A binder for this site has to cover oily side chains while accommodating the charged residues and backbone groups around them, which give up contact with water at a cost. The target is a ribosomal protein of the L7Ae family from Paenibacillaceae, and the binder is a helical minibinder of 90 residues. None of these designs has been made or tested, so all structures and binding effects are predictions.

Target sequence: MVTGDEIVLKAIRSSEAKLVILAGDASDNTLKKFRDKCGSYKIPLVIGFDRESLGTSVGKPERVVLAVTDQGFAEMISKKMETMSEVEYIE

Starting binder: QKRKLEEEALVVIFLFLFYIAERQRDERERERLRRRIRKVARRAYKNPEKYLSGDNSDLEELANELFGDDDPEFKEQFRRFLKLAKEELA

Here is the predicted structure of the unmutated complex.
């Protein structure tokens, strides 16, 4: 699991990122950046939750972007998020 | 410091708990669940090793309430991850 814009962008480019998770309250610039990068590198993208919830999940106050690097964890999360209308899932 | 399997298992667990909270249609209930999850997560991440080797019944109770019987696959995976995390500390 990696966090932070630059670290996640690097993980996307290297295909180390197996799933990217963006907070639904991320800025428009951040949303566009990661939609474009995940689309270009064919990395699954989930948009939902908020930055406080994502941050709490990794033991931080706030985080706007995470990358899941374990394929098994990524598939488990993707399977659940795929059926959820409250979360945008982009394959 | 540690990028341990235990911490990664906790991340997956808390993401799933927040996922279940987001399924609630009632905004008041969603926020109540988010607050409970945050409280448990703060305790867990203060010292993950000590939390997993000690009293983590608050996490188990929260997960049991949220997963219920309608998600047995996730409930089983949750218990498996928690068991592995505790065994790594033994």

Each step mutates the incumbent, the best binder so far, and is compared with it.

## Step 1: L10A

What does L10A do, given that Leu10 in the binder's first helix has no steady contact with the target?

Predicted binding is stronger, and the mutation is kept. Ala10 makes no lasting contact either, but binder Glu8 gains a hydrogen bond to target Thr69. Binder Ala41 and Arg42 replace Phe18 against target Thr56, while binder Asp71 and Phe74 let go of target Lys80. The smaller side chain may let the helices settle differently.

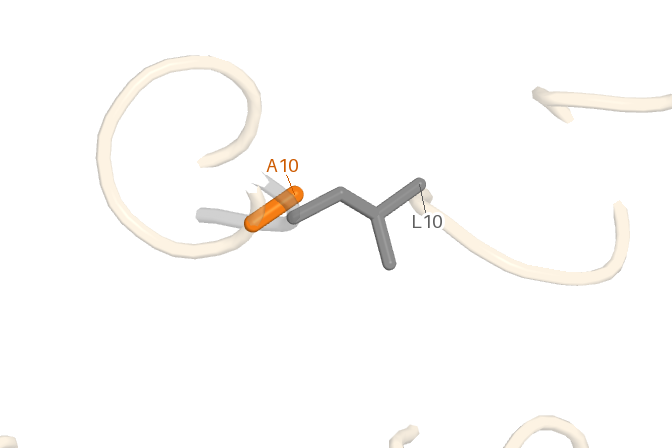
L10A has no target residue near enough to draw; close-ups show the old side chain in gray, the new in orange and target residues in blue. Here and below, any dashes link polar atoms that lie close in one sampled model; the text goes by what most predictions agree on, which may be fewer bonds.

## Step 2: L5V/F14M/E88M

Binder Leu5, Phe14 and Glu88 rest on target Asp70, Ser57 and Met76, respectively. How does L5V/F14M/E88M fare?

Predicted binding is much weaker, and the incumbent stays. The variant cannot be placed reliably on the target, and with three contacts altered at once, no single mutation can be blamed.

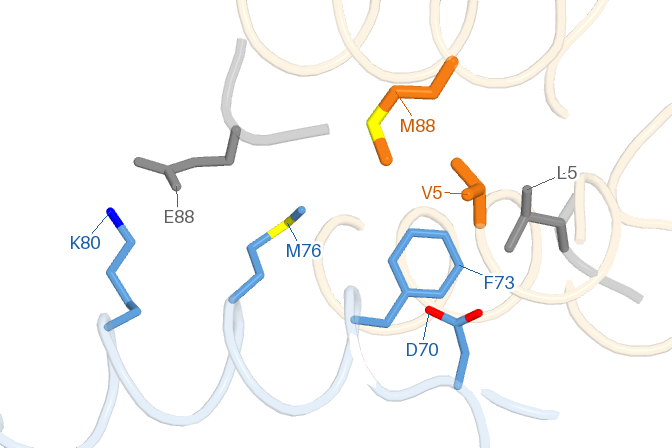
E88M and L5V are laid onto the incumbent's pose, with target Asp70, Phe73, Met76 and Lys80.

## Step 3: L15V/S53A

Binder Leu15 lies against target Ser57, while the binder's own Ser53, in its third helix, has no regular target partner. What follows from L15V/S53A?

The pair is dropped, with far weaker predicted binding and no dependable bound arrangement. Valine may be too short to reach the target, although S53A could also contribute.

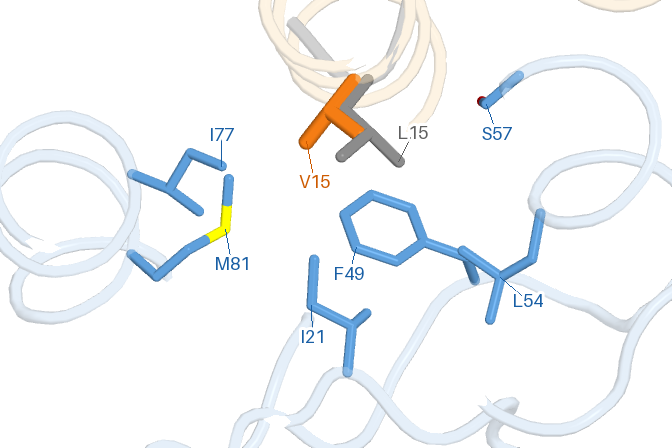
L15V is shown with target Ile21, Phe49, Ser57 and Ile77.

## Step 4: F16W

What happens when F16W enlarges a first-helix ring that touches target Met76, Ile77 and Lys80?

This mutation alone makes predicted binding much weaker, so Phe16 remains. No trustworthy complex emerges, possibly because the double ring of tryptophan does not fit the space that phenylalanine occupies.

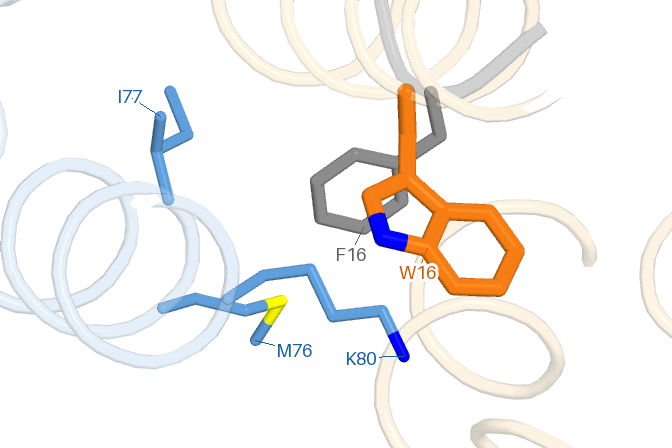
F16W appears beside target Met76, Ile77 and Lys80.

## Step 5: V11G/F14L/Y45H

Binder Val11 touches target Met1, Ser57 and Val58, and binder Phe14 also meets Ser57. Tyr45, in the binder's second helix, lies along target Ser57 to Gly59 and hydrogen-bonds to the Ser57 backbone. What does V11G/F14L/Y45H bring?

It brings stronger predicted binding and becomes the incumbent. Gly11 only grazes the target, Leu14 keeps the Ser57 contact, and His45 hydrogen-bonds to the backbone of target Thr56 and Gly59. Binder Glu8 and Val12 now reach target Val68, and binder Phe18 regains target Thr56 as Ala41 and Arg42 leave it. Less bulk may allow a closer approach, but the three mutations cannot be credited separately.

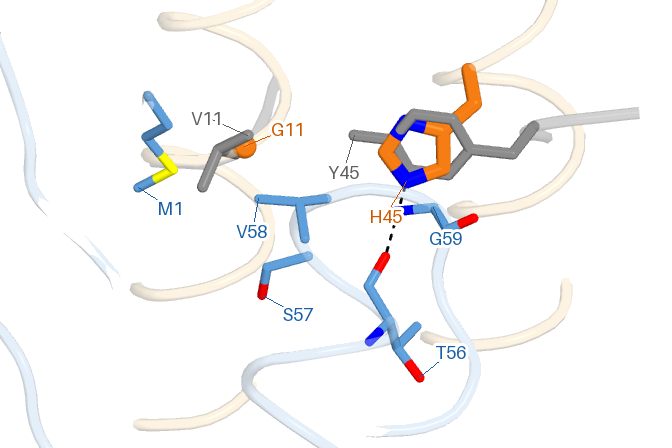
Y45H and V11G are drawn with target Met1 and Thr56 through Gly59.

## Step 6: L15I/E88H

Binder Leu15 now touches target Met1. Glu88, in the binder's fifth helix, meets target Gly72, Phe73 and the similarly charged Asp70. How does L15I/E88H compare?

Predicted binding grows stronger, and both mutations carry forward. Ile15 nestles among target Ile21, Phe49, Ser57 and Ile77, while His88 hydrogen-bonds to target Asp70. Better burial of an oily side chain and relief of charge repulsion are both plausible causes.

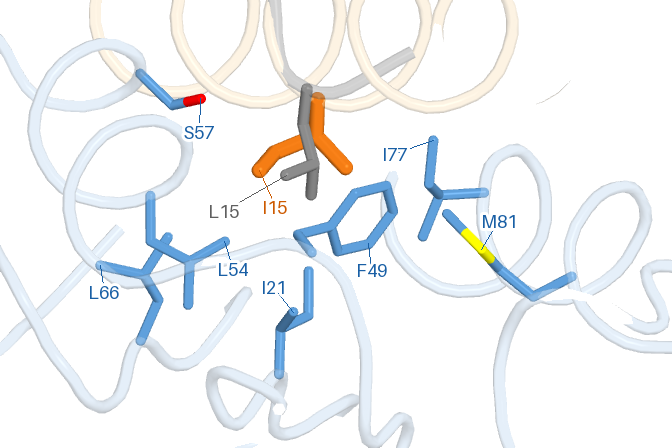
L15I is shown among target Ile21, Phe49, Leu54, Ser57 and Ile77.

## Step 7: E8Q/I15Y/F16M

Binder Glu8 hydrogen-bonds to the backbone of target Met1, Thr69 and Asp70. Binder Ile15 occupies the pocket just described, and Phe16 leans on target Lys80. What comes of E8Q/I15Y/F16M?

Much weaker predicted binding leaves the incumbent in place. The variant has no reliable pose to inspect. Tyrosine may crowd the pocket, or neutral glutamine may hold the backbone less well than a carboxylate does.

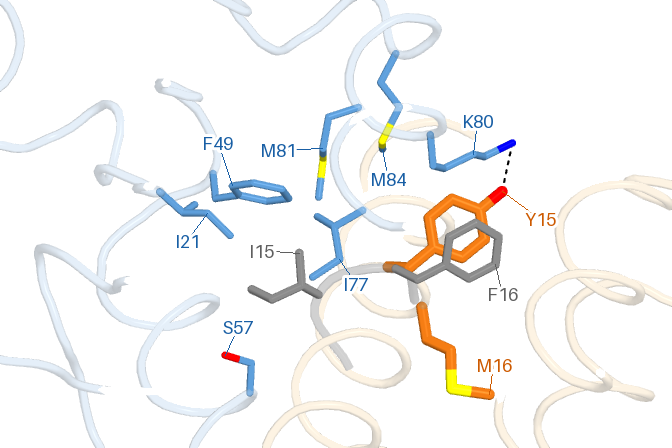
I15Y and F16M appear with target Ile21, Phe49, Ile77 and Lys80.

## Step 8: L5N/R38E

Binder Leu5 touches target Asp70 and Phe73, and binder Arg38 touches target Thr56 and forms a salt bridge with target Glu52. What is the effect of L5N/R38E?

Predicted binding is about the same, and the pair is not adopted. Asn5 merely brushes target Phe73, as Glu38 does target Thr56. The lost salt bridge seems to be worth little, as is common where water competes for the charges.

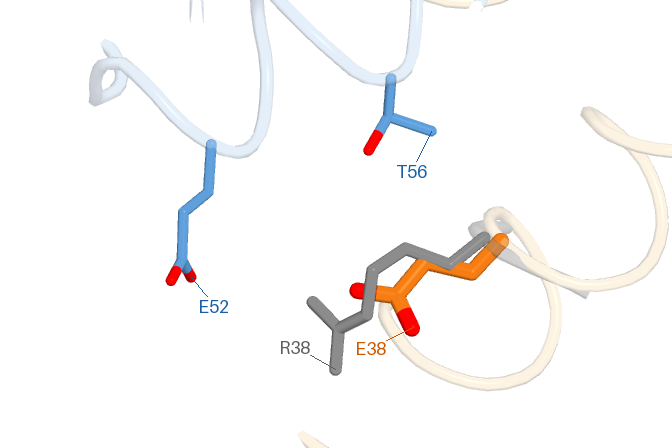
R38E is drawn with target Glu52 and Thr56.

## Step 9: A9G

Ala9, in the binder's first helix, sits against target Phe73. What if A9G removes its methyl group?

The result is stronger predicted binding and a new incumbent. Gly9 hardly reaches Phe73, and binder Val12 loses its contact with target Ile77, so the contacts do not explain the gain.

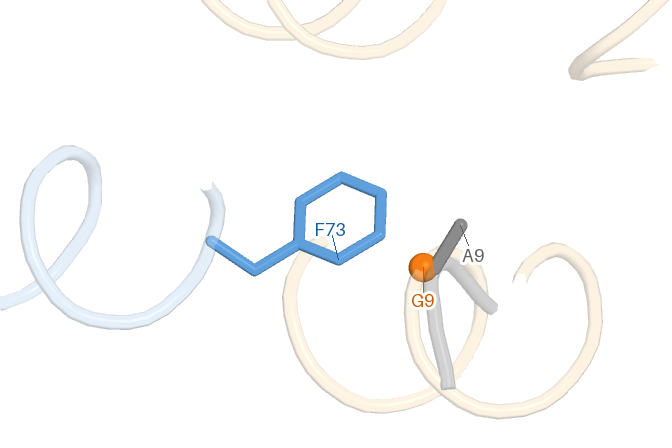
A9G is shown next to target Phe73.

## Step 10: I15A

How does the binder respond to I15A, which shortens the side chain touching target Ile21, Phe49, Ser57 and Ile77?

Its predicted binding becomes far weaker, and Ile15 is retained. No convincing pose remains. A lone methyl group probably leaves the hydrophobic pocket unfilled, which also fits the earlier result with valine.

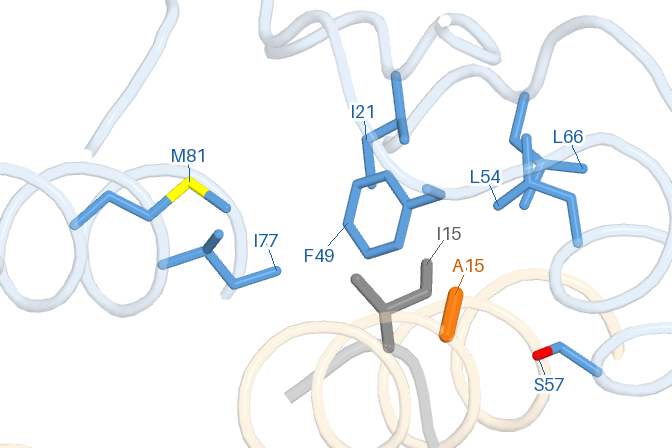
I15A appears among target Ile21, Phe49, Ser57 and Ile77.

## Step 11: L89F

Leu89, near the end of the binder's fifth helix, contacts target Phe73. What does L89F do by offering a second aromatic ring?

Predicted binding is weaker, so leucine stays. Phe89 finds no steady contact, and although binder Val12 regains target Ile77, binder Ile15, Phe16 and Phe81 lose target Phe49, Ile77 and Lys80, respectively. The rigid ring may fit poorly and shift the binder.

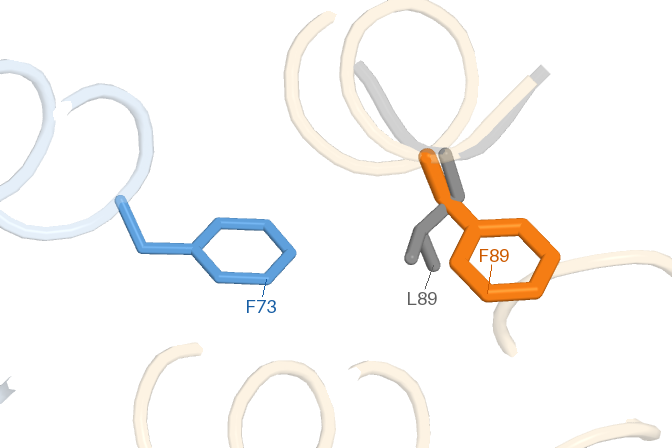
L89F is drawn with target Phe73.

## Step 12: Q77E

Gln77, in the binder's fifth helix, has no persistent target contact in the incumbent. Does adding negative charge with Q77E matter?

Predicted binding is essentially unchanged, and the incumbent stands. Glu77 also lacks a steady partner, so its charge probably stays in water.

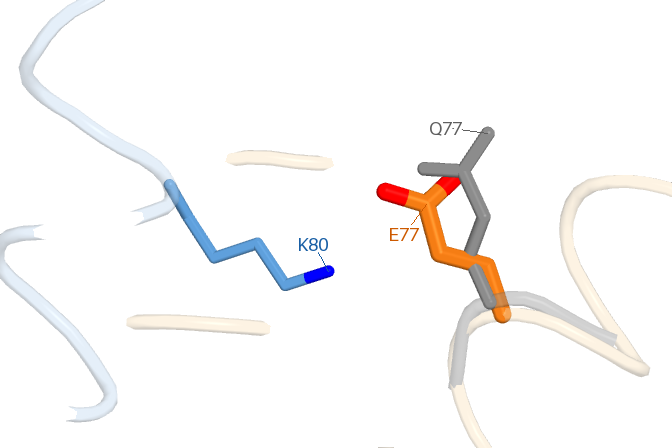
Q77E is shown with target Lys80.

## Step 13: E31R

What about E31R, a charge reversal at a second-helix position with no lasting target contact?

It leaves predicted binding about level and is not kept. Arg31 does not engage the target either, which likely explains the indifference.

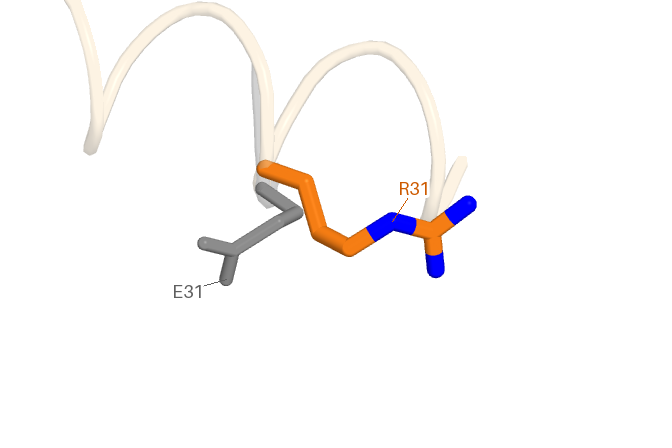
E31R appears with no target residue close enough to draw.

## Step 14: K39R/L82M/A85I

Binder Lys39 and Leu82 have no steady target partners, and Ala85 just skims target Phe73 and Met76. Where does K39R/L82M/A85I lead?

There is no clear change in predicted binding, and the incumbent holds. Ile85 does settle against both Phe73 and Met76, showing that added contact need not improve a design.

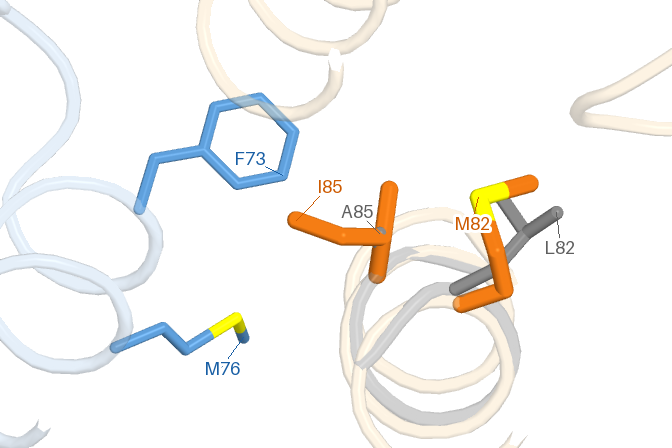
A85I and L82M are drawn with target Phe73 and Met76.

## Step 15: Y19F/A41I/L84Y

Binder Tyr19 lies among target Phe49, Lys80, Met81 and Met84. Binder Ala41 grazes target Thr56, and binder Leu84 rests on target Met76. How does Y19F/A41I/L84Y turn out?

Predicted binding is far weaker, and the variant, which has no reliable placement, is discarded. Extra bulk at binder position 41 or 84 may hold the surfaces apart, or the missing hydroxyl of Tyr19 may matter.

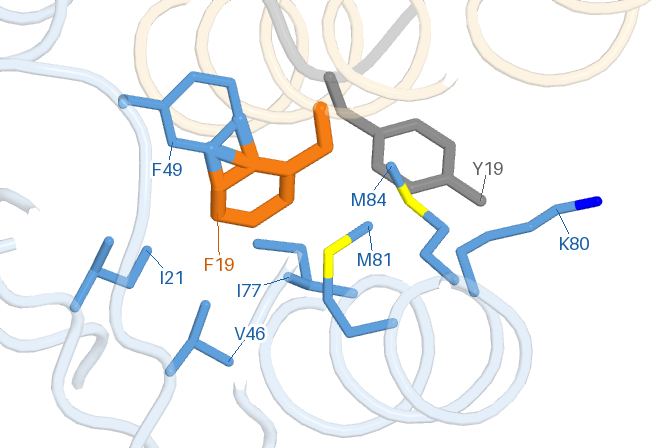
Y19F is shown with target Phe49, Lys80, Met81 and Met84.

## Step 16: E8Y/R23G/R38Q/L89F

Binder Glu8 hydrogen-bonds to target Met1, Thr69 and Asp70, and binder Leu89 meets target Phe73. Binder Arg23 lightly touches target Met84 and Glu86, as Arg38 now does target Glu52 and Thr56. What results from E8Y/R23G/R38Q/L89F?

The incumbent remains, because predicted binding is much weaker, with no credible pose. L89F is already unfavorable alone, and losing the hydrogen bonds of Glu8 plausibly adds to the damage. Glycine at position 23 may also loosen the first helix.

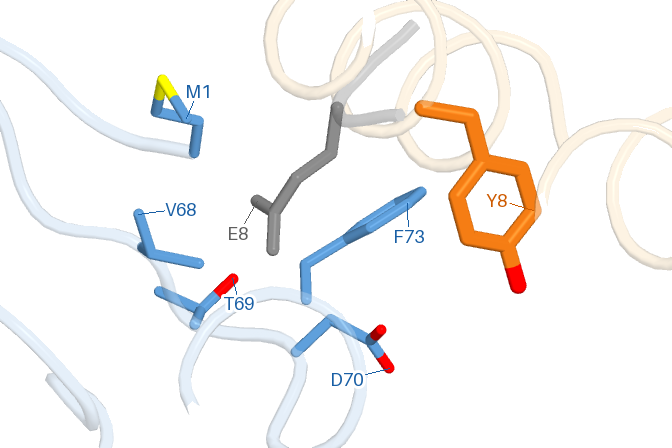
E8Y appears with target Met1, Val68, Thr69, Asp70 and Phe73.

## Step 17: R38Q

What does R38Q do alone, replacing an arginine that only brushes target Glu52 and Thr56?

Predicted binding stays much the same, and Arg38 is retained. Gln38 hydrogen-bonds to target Glu52 without evident benefit. This suggests that the other mutations account for the loss in step 16.

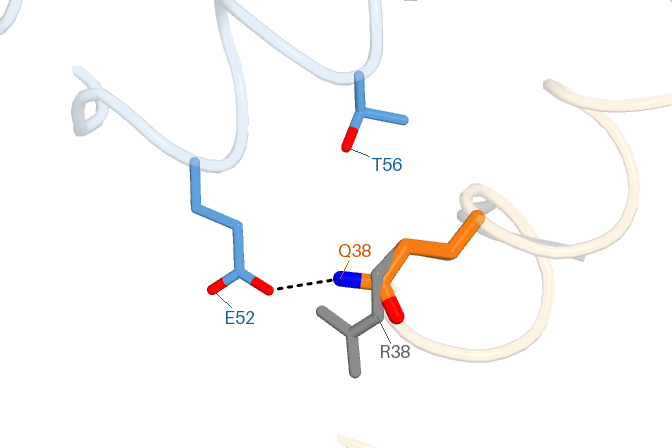
R38Q is drawn beside target Glu52 and Thr56.

## Step 18: E6I/I13L/N56D/A85I

Binder Glu6, Ile13 and Asn56 make no regular target contact, while Ala85 skims target Phe73 and Met76. How does E6I/I13L/N56D/A85I fare?

Predicted binding is stronger, and all four mutations are kept. Only Ile85 steadily touches the target, at Phe73. Binder Glu8, Val12 and His88 gain target Phe73, Ile77 and Met76, respectively, while Val12 loses target Val68 and Phe16 loses target Ile77. Since the set containing A85I in step 14 makes no difference, the other mutations may help by adjusting the binder's own packing.

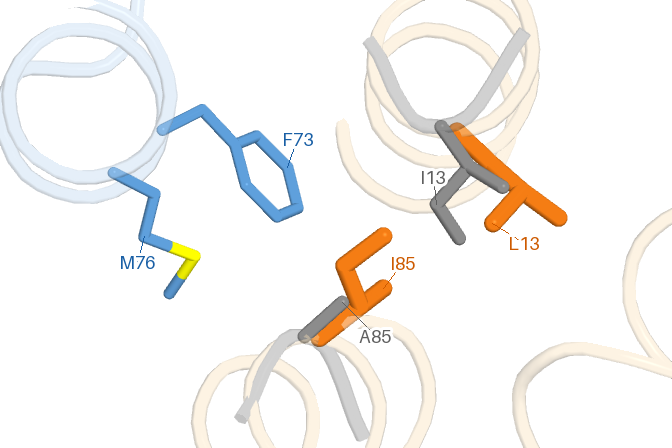
A85I and I13L are shown with target Phe73 and Met76.

## What the target wants

The design from step 18 is the best overall, with far stronger predicted binding than the start. It carries E6I/A9G/L10A/V11G/I13L/F14L/L15I/Y45H/N56D/A85I/E88H.

Final binder: QKRKLIEEGAGVLLIFLFYIAERQRDERERERLRRRIRKVARRAHKNPEKYLSGDDSDLEELANELFGDDDPEFKEQFRRFLKLIKEHLA

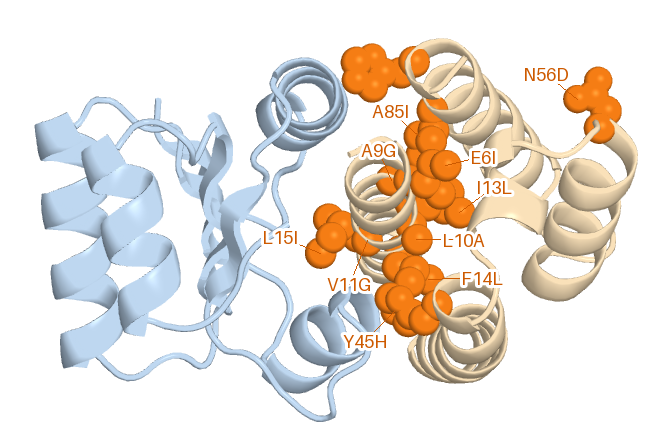
The final complex shows the target in pale blue and the binder in pale orange, with side chains that differ from the start as orange spheres.

The predictions favor a hydrophobic core on the binder's first helix. Position 15 wants a medium aliphatic side chain such as isoleucine, reaching target Ile21, Phe49 and Ile77. Binder Val12, Phe16, Phe18 and Tyr19 extend this surface, while small residues suit positions 9 and 10, and perhaps 11. From the fifth helix, binder Phe81, Leu84, Ile85 and Leu89 cover the patch around target Phe73 and Met76.

At the polar rim, the favored design offers hydrogen-bond partners: binder Glu8 and His45 for the target's backbone, and His88 in place of an acid beside target Asp70. Their individual worth is uncertain, since each changes only alongside other mutations. Charge at binder positions 31, 38 and 77 appears to matter little.

The predictions argue most clearly against cutting binder position 15 down to alanine or enlarging Phe16 to tryptophan, and less sharply against phenylalanine at position 89. Combinations that replace Glu8, put valine or tyrosine at position 15, or add bulk at positions 41 and 84 also have much weaker predicted binding and are best avoided.